# Reshaping a nanobody against a Myxococcales BRCT domain-containing protein

The starting design is a 119-residue nanobody that meets a largely helical face of a BRCT domain-containing protein from a Myxococcales bacterium.

Target sequence: MSVQGKTICLIGEFDSQPRDELEFGLYDIGADVVKRVSKKVDFVIAGRDPGARADEARALGIPILGEADLDALFRGVSPDELIARAT

Starting nanobody: QVQLVESGGGLVQAGGSLRLSCAASGSGFEILLMGWYRQAPGKQRELVATIASNGDTVYADSVKGRFTISRDNAKNTVYLQMNSLKPEDTAVYYCRHLVLIGGRYEFYWGQGTQVTVSS

Structure prediction before any mutation:
Amino acid sequence: MSVQGKTICLIGEFDSQPRDELEFGLYDIGADVVKRVSKKVDFVIAGRDPGARADEARALGIPILGEADLDALFRGVSPDELIARAT
Amino acid sequence: QVQLVESGGGLVQAGGSLRLSCAASGSGFEILLMGWYRQAPGKQRELVATIASNGDTVYADSVKGRFTISRDNAKNTVYLQMNSLKPEDTAVYYCRHLVLIGGRYEFYWGQGTQVTVSS
Repeated sequence: MSVQGKTICLIGEFDSQPRDELEFGLYDIGADVVKRVSKKVDFVIAGRDPGARADEARALGIPILGEADLDALFRGVSPDELIARAT
Repeated sequence: QVQLVESGGGLVQAGGSLRLSCAASGSGFEILLMGWYRQAPGKQRELVATIASNGDTVYADSVKGRFTISRDNAKNTVYLQMNSLKPEDTAVYYCRHLVLIGGRYEFYWGQGTQVTVSS
């Protein structure tokens, strides 16, 4: 089960990897990647120190996944399973 | 370091079939995603299909039911079987891999192979 049709936002810092390249990786698996947290976001993926963007996601009830979940998504793990574990 | 080698492009009549392949060579990496993009003249490069290491696939709506992506993990090779080809499928097709190497994601493109579908 892919992320195809999901809207995803990356928040916080991702070590040595350019954000644009991670975003392209999510496009590779069919996601719609946006730059800002909003009601249309299905989940966020947080790196280090996401700050106020994490607070925005929580206020909107948007699931927050971590870097290990990003790796799982690239391996084909279902986003529904990862979201269930985050809540 | 990863090197991608593409093959299988060419000229075909509408309704015909082609099979693309792309082999990854090198060592010290794990390939998480394999896939194909295409770029028609005057258009942006677009996703055609990807396949994850667990076999899950993504297809563009325009190719579903006609194209089949597959991978042979033992050979680090991705295939794209293209059936029922249409003139609108004419494009340069690019192999693209997402690999994990040294704890980092690295993204690779092939040089592209021309597919031309005549009416």

Residues are numbered sequentially along each chain, without an antibody numbering scheme. All structures and binding effects described here are computed, not measured.

The binder's CDR1 forms a salt bridge from E30 to target R75, while CDR2 reaches target G76 and the N-terminus. Framework Y37 and CDR3 R96 converge on target F24 and D28, and binder Y105 lies among target Q17, L22, D71 and F74. Each mutant is built on and compared with the best design so far, the incumbent.

## R96F/Y105T

In simulations of the complex, R96F/Y105T is predicted to bind far less favorably than the starting design. No reliable pose emerges. Phenylalanine cannot keep the salt bridge from R96 to target D28, and threonine is probably too short to cover target L22 and F74 as Y105 does. Either loss could be responsible.

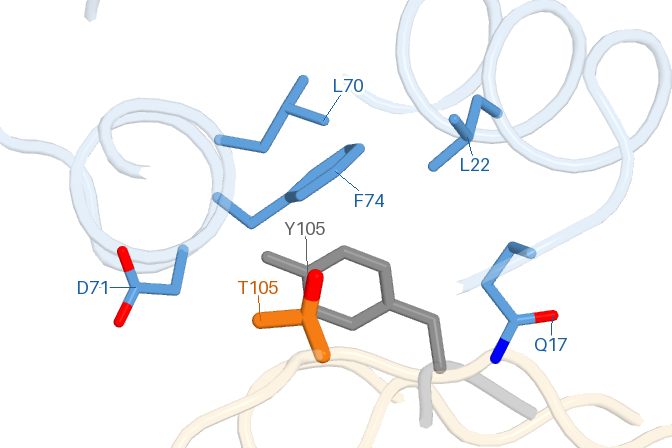
Y105T near target Q17, L22, D71 and F74, with the old side chain gray, the new one orange and target residues blue. Each close-up shows one of several predicted models, with close polar atoms joined by dashes; the description keeps to bonds found in a majority of the models.

## E30D/L33T/M34T

For the binder carrying E30D/L33T/M34T, predicted association is strongly disfavored relative to the incumbent. Its placement is uncertain. In CDR1, aspartate shortens the reach toward target R75, and threonine offers target I29 less hydrophobic surface. Binder M34 has no lasting target contact, so its replacement might act through the fold.

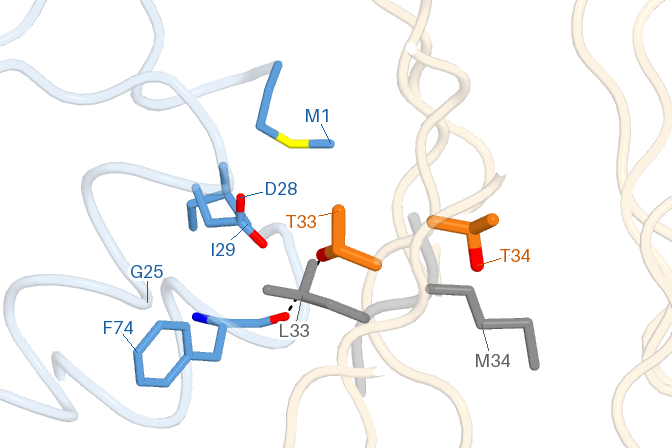
L33T and M34T beside target G25, D28, I29 and F74.

## N54S/Y59K

N54S/Y59K is predicted to leave the binder better able to bind, and becomes the incumbent. In CDR2, S54 stays against target G76 and trades the hydrogen bond to that residue's backbone for bonds to the backbone of target R75. K59 keeps the main-chain bond to target Q4, and binder L33 gains contact with target D28. A closer backbone fit may explain the gain, though neither mutation is isolated.

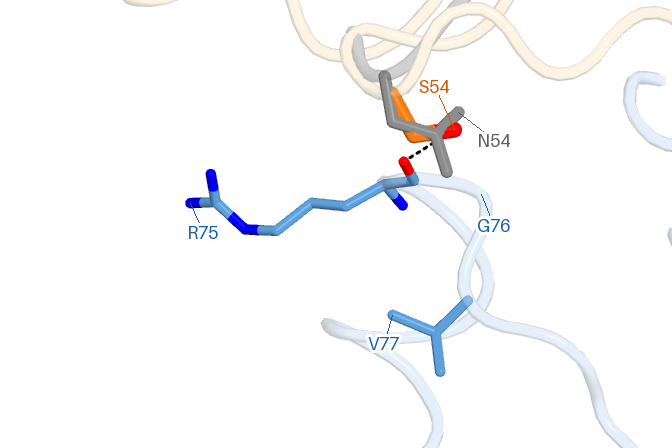
N54S beside target R75, G76 and V77.

## E30Y/R96V

The binder is altered by E30Y/R96V, and its modelled grip is greatly loosened. The complex has no dependable geometry. Both replacements are uncharged, removing the partners of target R75 and D28 together, which plausibly deprives the binder of electrostatic anchoring.

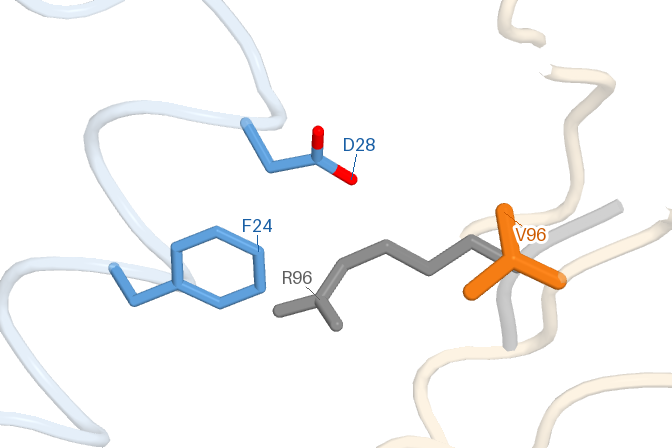
R96V with target F24 and D28.

## L100F/Y105D/F107P

For L100F/Y105D/F107P, the prediction is severe impairment. No trustworthy pose is found for this altered CDR3. Binder L100 only grazes target R75, but Y105 and F107 make substantial contacts. Aspartate would bring negative charge near target D71, while proline removes the ring lying over target E21 and G25 and may distort the loop.

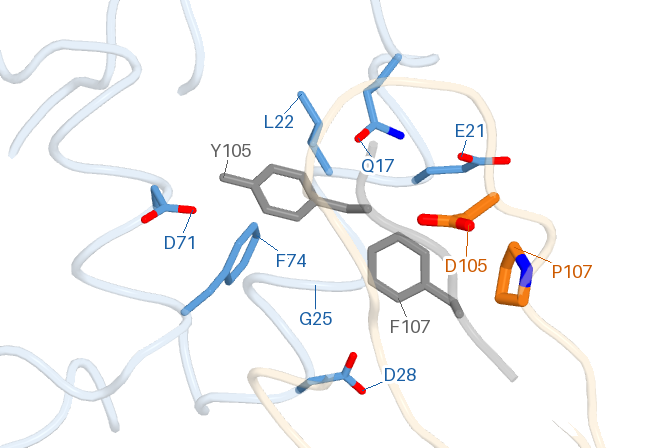
Y105D and F107P laid onto the earlier pose, with target Q17, E21, G25, D71 and F74.

## V58M/R96K

Benchmarked against the incumbent, V58M/R96K ranks lower for predicted binding. K96 retains the salt bridge to target D28 but loses contact with target F24, as does binder Y37. M58 exchanges target Q4 for M1 and G30, and binder K59 loses its bond to Q4. Preserving the charge is evidently not enough to offset these rearrangements.

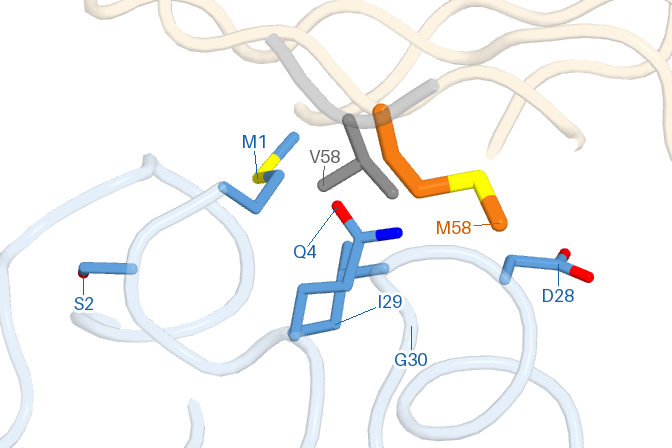
V58M among target M1, Q4, I29 and G30.

## L33F/A52T

In simulations, L33F/A52T is predicted to bind more favorably than the incumbent, and replaces it. F33 keeps leucine's contacts with target D28 and I29 and extends to G25 and F74; a ring likely suits the space that glycine leaves on the helix. Where A52 merely brushed the target, T52 rests against R75 and G76 and hydrogen-bonds to the R75 backbone. Both mutations may contribute.

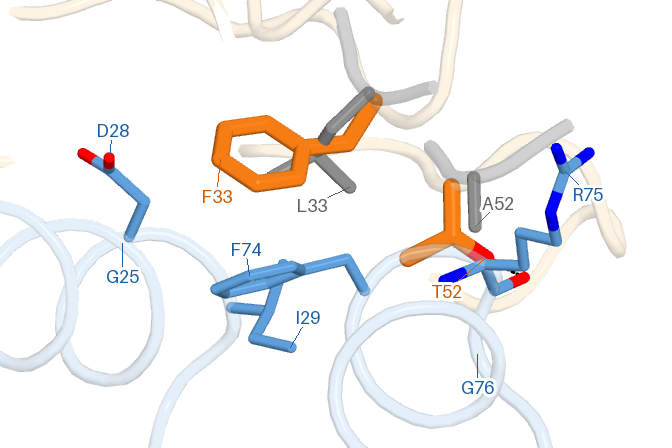
L33F and A52T with target G25, I29, F74, R75 and G76.

## L32I/F33L/Y105F

With L32I/F33L/Y105F, computed association is disfavored relative to the incumbent. I32 keeps leucine's contacts with target F74 and R75, but the return to L33 surrenders target G25 and F74. Lacking a hydroxyl, F105 loses the hydrogen bond to the target D71 backbone, and it also leaves target L22. The changes at 33 and 105 are the likelier causes.

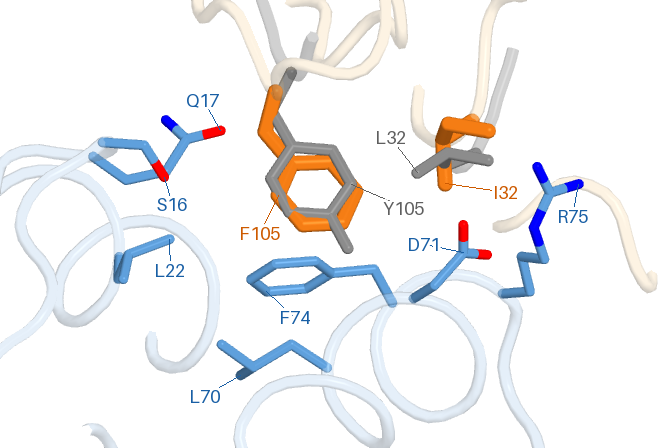
Y105F and L32I with target Q17, L22, D71, F74 and R75.

## G28N/T52F/D56Y

G28N/T52F/D56Y is expected to leave the binder less able to bind. Binder position 28 makes no stable contact in either form. F52 reaches target I29 and F74 but forfeits the bond to the R75 backbone, while Y56 trades a hydrogen bond to target S2 for contact with M1. Binder S54 also loses its main-chain bond to R75, suggesting that bulk substitutes poorly for polar fit here.

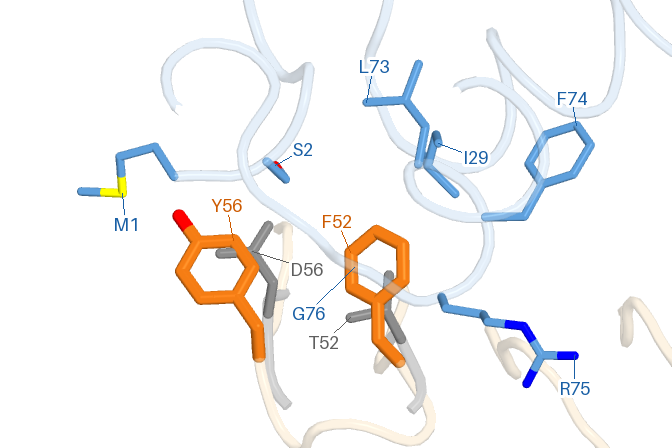
T52F and D56Y with target M1, S2, I29, F74 and R75.

## L32N/S53N/S54R

Introducing L32N/S53N/S54R greatly loosens the predicted grip. The pose shifts, and neither N53 nor R54 holds the target, ending position 54's bonds to the target R75 backbone. N32 replaces leucine's packing with a hydrogen bond to the target F74 backbone, and binder E30 loses its salt bridge. Arginine may be too large for this turn, or repelled by R75.

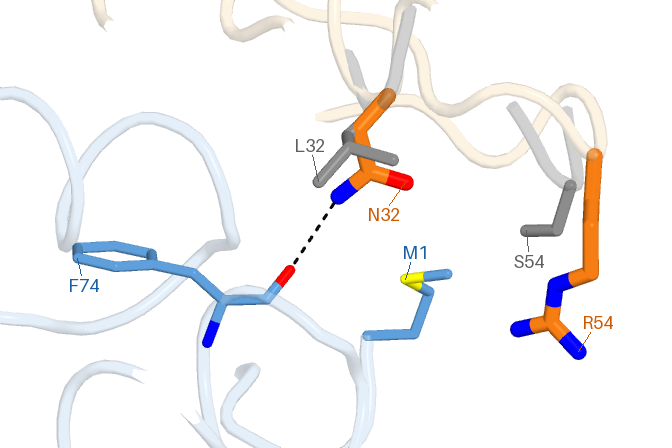
L32N and S54R with target M1 and F74, the old binder laid onto the new pose.

## S54W/V58Y

For S54W/V58Y, the computed verdict is a large impairment. The binder shifts, with W54 touching target V77 instead of bonding to the R75 backbone. Y58 only skims target Q4, losing valine's contacts with target I29 and G30, and binder F33 leaves target G25 and D28. The large rings probably prevent CDR2 from seating closely.

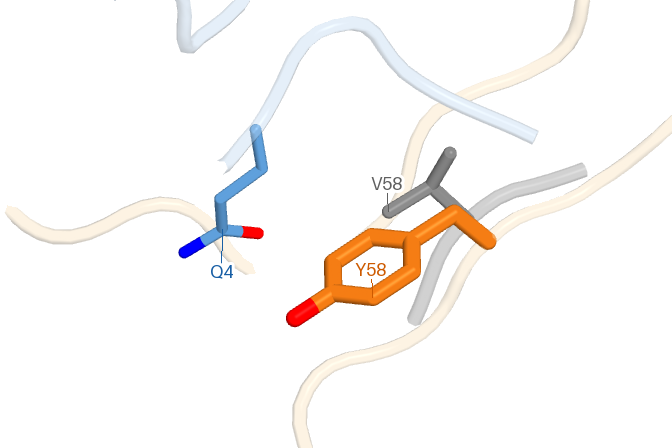
V58Y near target Q4, the old binder laid onto the new pose.

## Y105H/F107T

Set against the incumbent, Y105H/F107T ranks lower for predicted binding. H105 hydrogen-bonds to target S16 and D71 but no longer reaches L22. T107 has only a glancing approach to the target, where phenylalanine covered E21 and G25. The new polar contacts apparently fail to repay the lost hydrophobic cover.

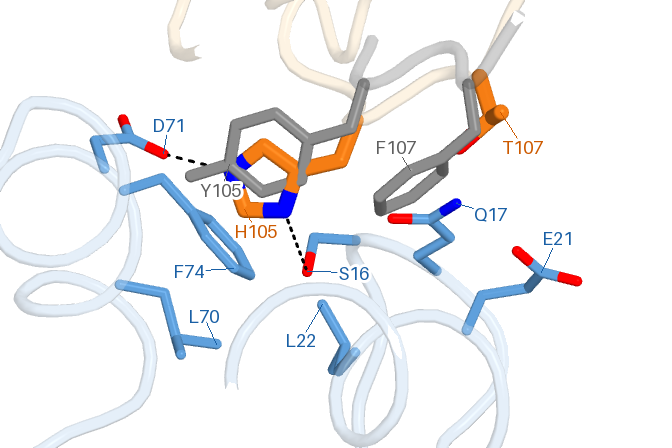
Y105H and F107T with target S16, Q17, E21, L22 and D71.

## S54N/V58N/F107L

In the simulated complex, S54N/V58N/F107L is predicted to bind more favorably, and becomes the incumbent. The restored N54 bonds to the backbones of both target R75 and G76, so asparagine and serine each seem workable here. N58 keeps contact with target Q4 and I29 and adds a hydrogen bond to the D28 backbone. L107 retains target E21 and G25 and gains F24, which binder Y37 and R96 relinquish. The credit cannot be divided.

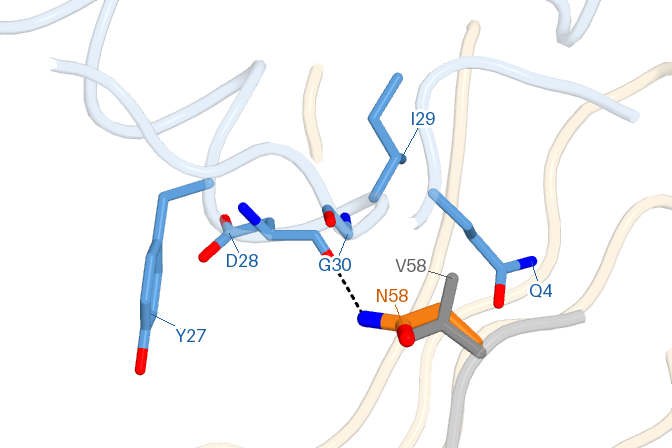
V58N among target Q4, D28, I29 and G30.

## R96T/L98A/L107R

For R96T/L98A/L107R, predicted association is about on par with the incumbent, which is retained. T96 and A98 lose their contacts with target D28 and F74, respectively. However, R107 takes over the D28 salt bridge while still touching target F24. This suggests that the positive charge can come from another position in CDR3.

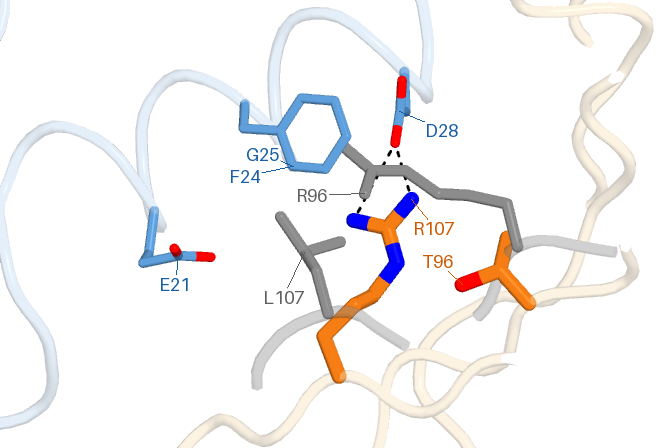
L107R and R96T with target E21, F24, G25 and D28.

## T52R/Y105F

T52R/Y105F is predicted to leave the binder far less able to bind. It adopts a different pose, in which R52 abandons target R75 and G76 for the Y27 region and a salt bridge with target D32. F105 loses target L22, L70 and D71, lying against E21 and G25 instead. Arginine may simply not fit the site that threonine occupies.

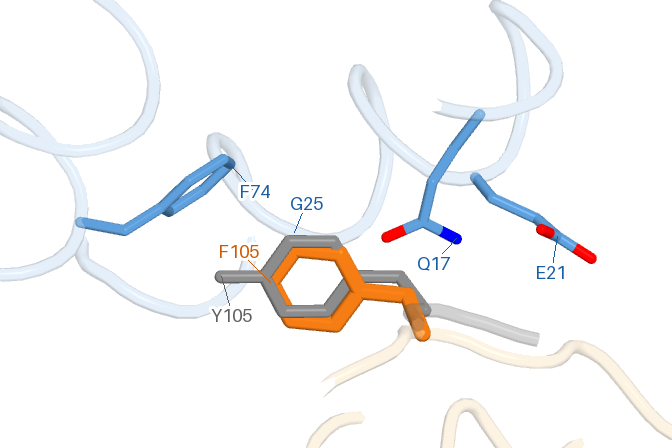
Y105F with target Q17, E21, G25 and F74, the old binder laid onto the new pose.

## F33N/Y105T

With F33N/Y105T, the computed grip is sharply loosened. The binder cannot be placed with confidence. Both mutations replace a ring adjoining target F74 with a small polar side chain, probably stripping much of the hydrophobic center from the interface.

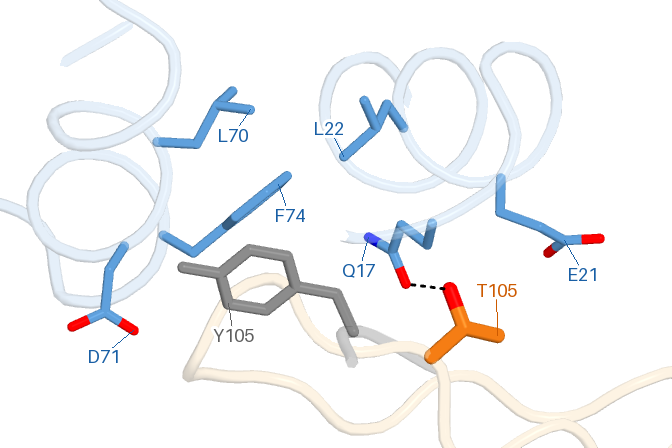
Y105T with target Q17, L22, L70, D71 and F74.

## L32Y/Y105G

L32Y/Y105G brings a large predicted impairment. No credible binding arrangement appears. Glycine removes all side-chain contact at 105 and may make CDR3 more flexible, while tyrosine could crowd target F74 and R75 where L32 fits.

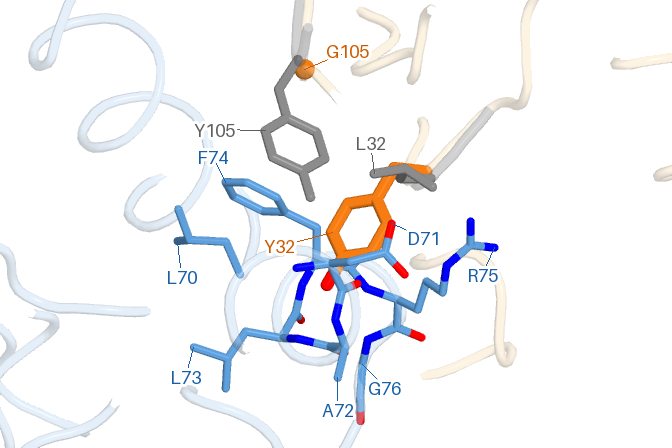
Y105G and L32Y laid onto the earlier pose, with target L70, D71, F74 and R75.

## The resulting design and what the target favors

The best design is the S54N/V58N/F107L mutant, which differs from the start by L33F/A52T/V58N/Y59K/F107L. It ranks far above the starting design for predicted binding, with a confidently modelled interface.

Its sequence: QVQLVESGGGLVQAGGSLRLSCAASGSGFEILFMGWYRQAPGKQRELVATITSNGDTNKADSVKGRFTISRDNAKNTVYLQMNSLKPEDTAVYYCRHLVLIGGRYELYWGQGTQVTVSS

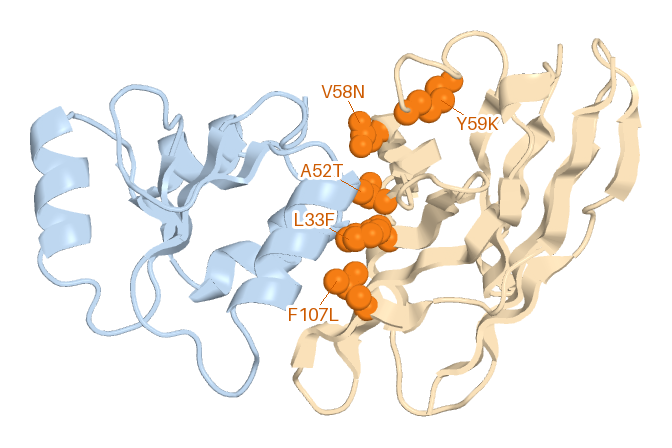
The whole final complex, with the target pale blue, the binder pale orange and side chains that differ from the start as orange spheres.

Because mutations came in groups, preferences at single positions are inferences. The predictions favor hydrophobic cover across the target's helices: binder F33 over G25, I29 and F74, L32 beside F74, and leucine or phenylalanine at 107 over E21 and G25. Tyrosine at binder 105 combines ring contact with hydrogen bonding to target D71, and every mutant replacing it fares worse.

Target D28 appears to want a positive partner, preferably arginine at binder 96 or 107, while target R75 pairs with binder E30. In CDR2, the predictions favor compact polar side chains that bond to exposed target backbone: threonine at 52 and asparagine or serine at 54 for R75 and G76, and asparagine at 58 for D28. They disfavor bulky residues at those positions, small polar replacements for the rings at 33 and 105, and leaving D28 without a countercharge.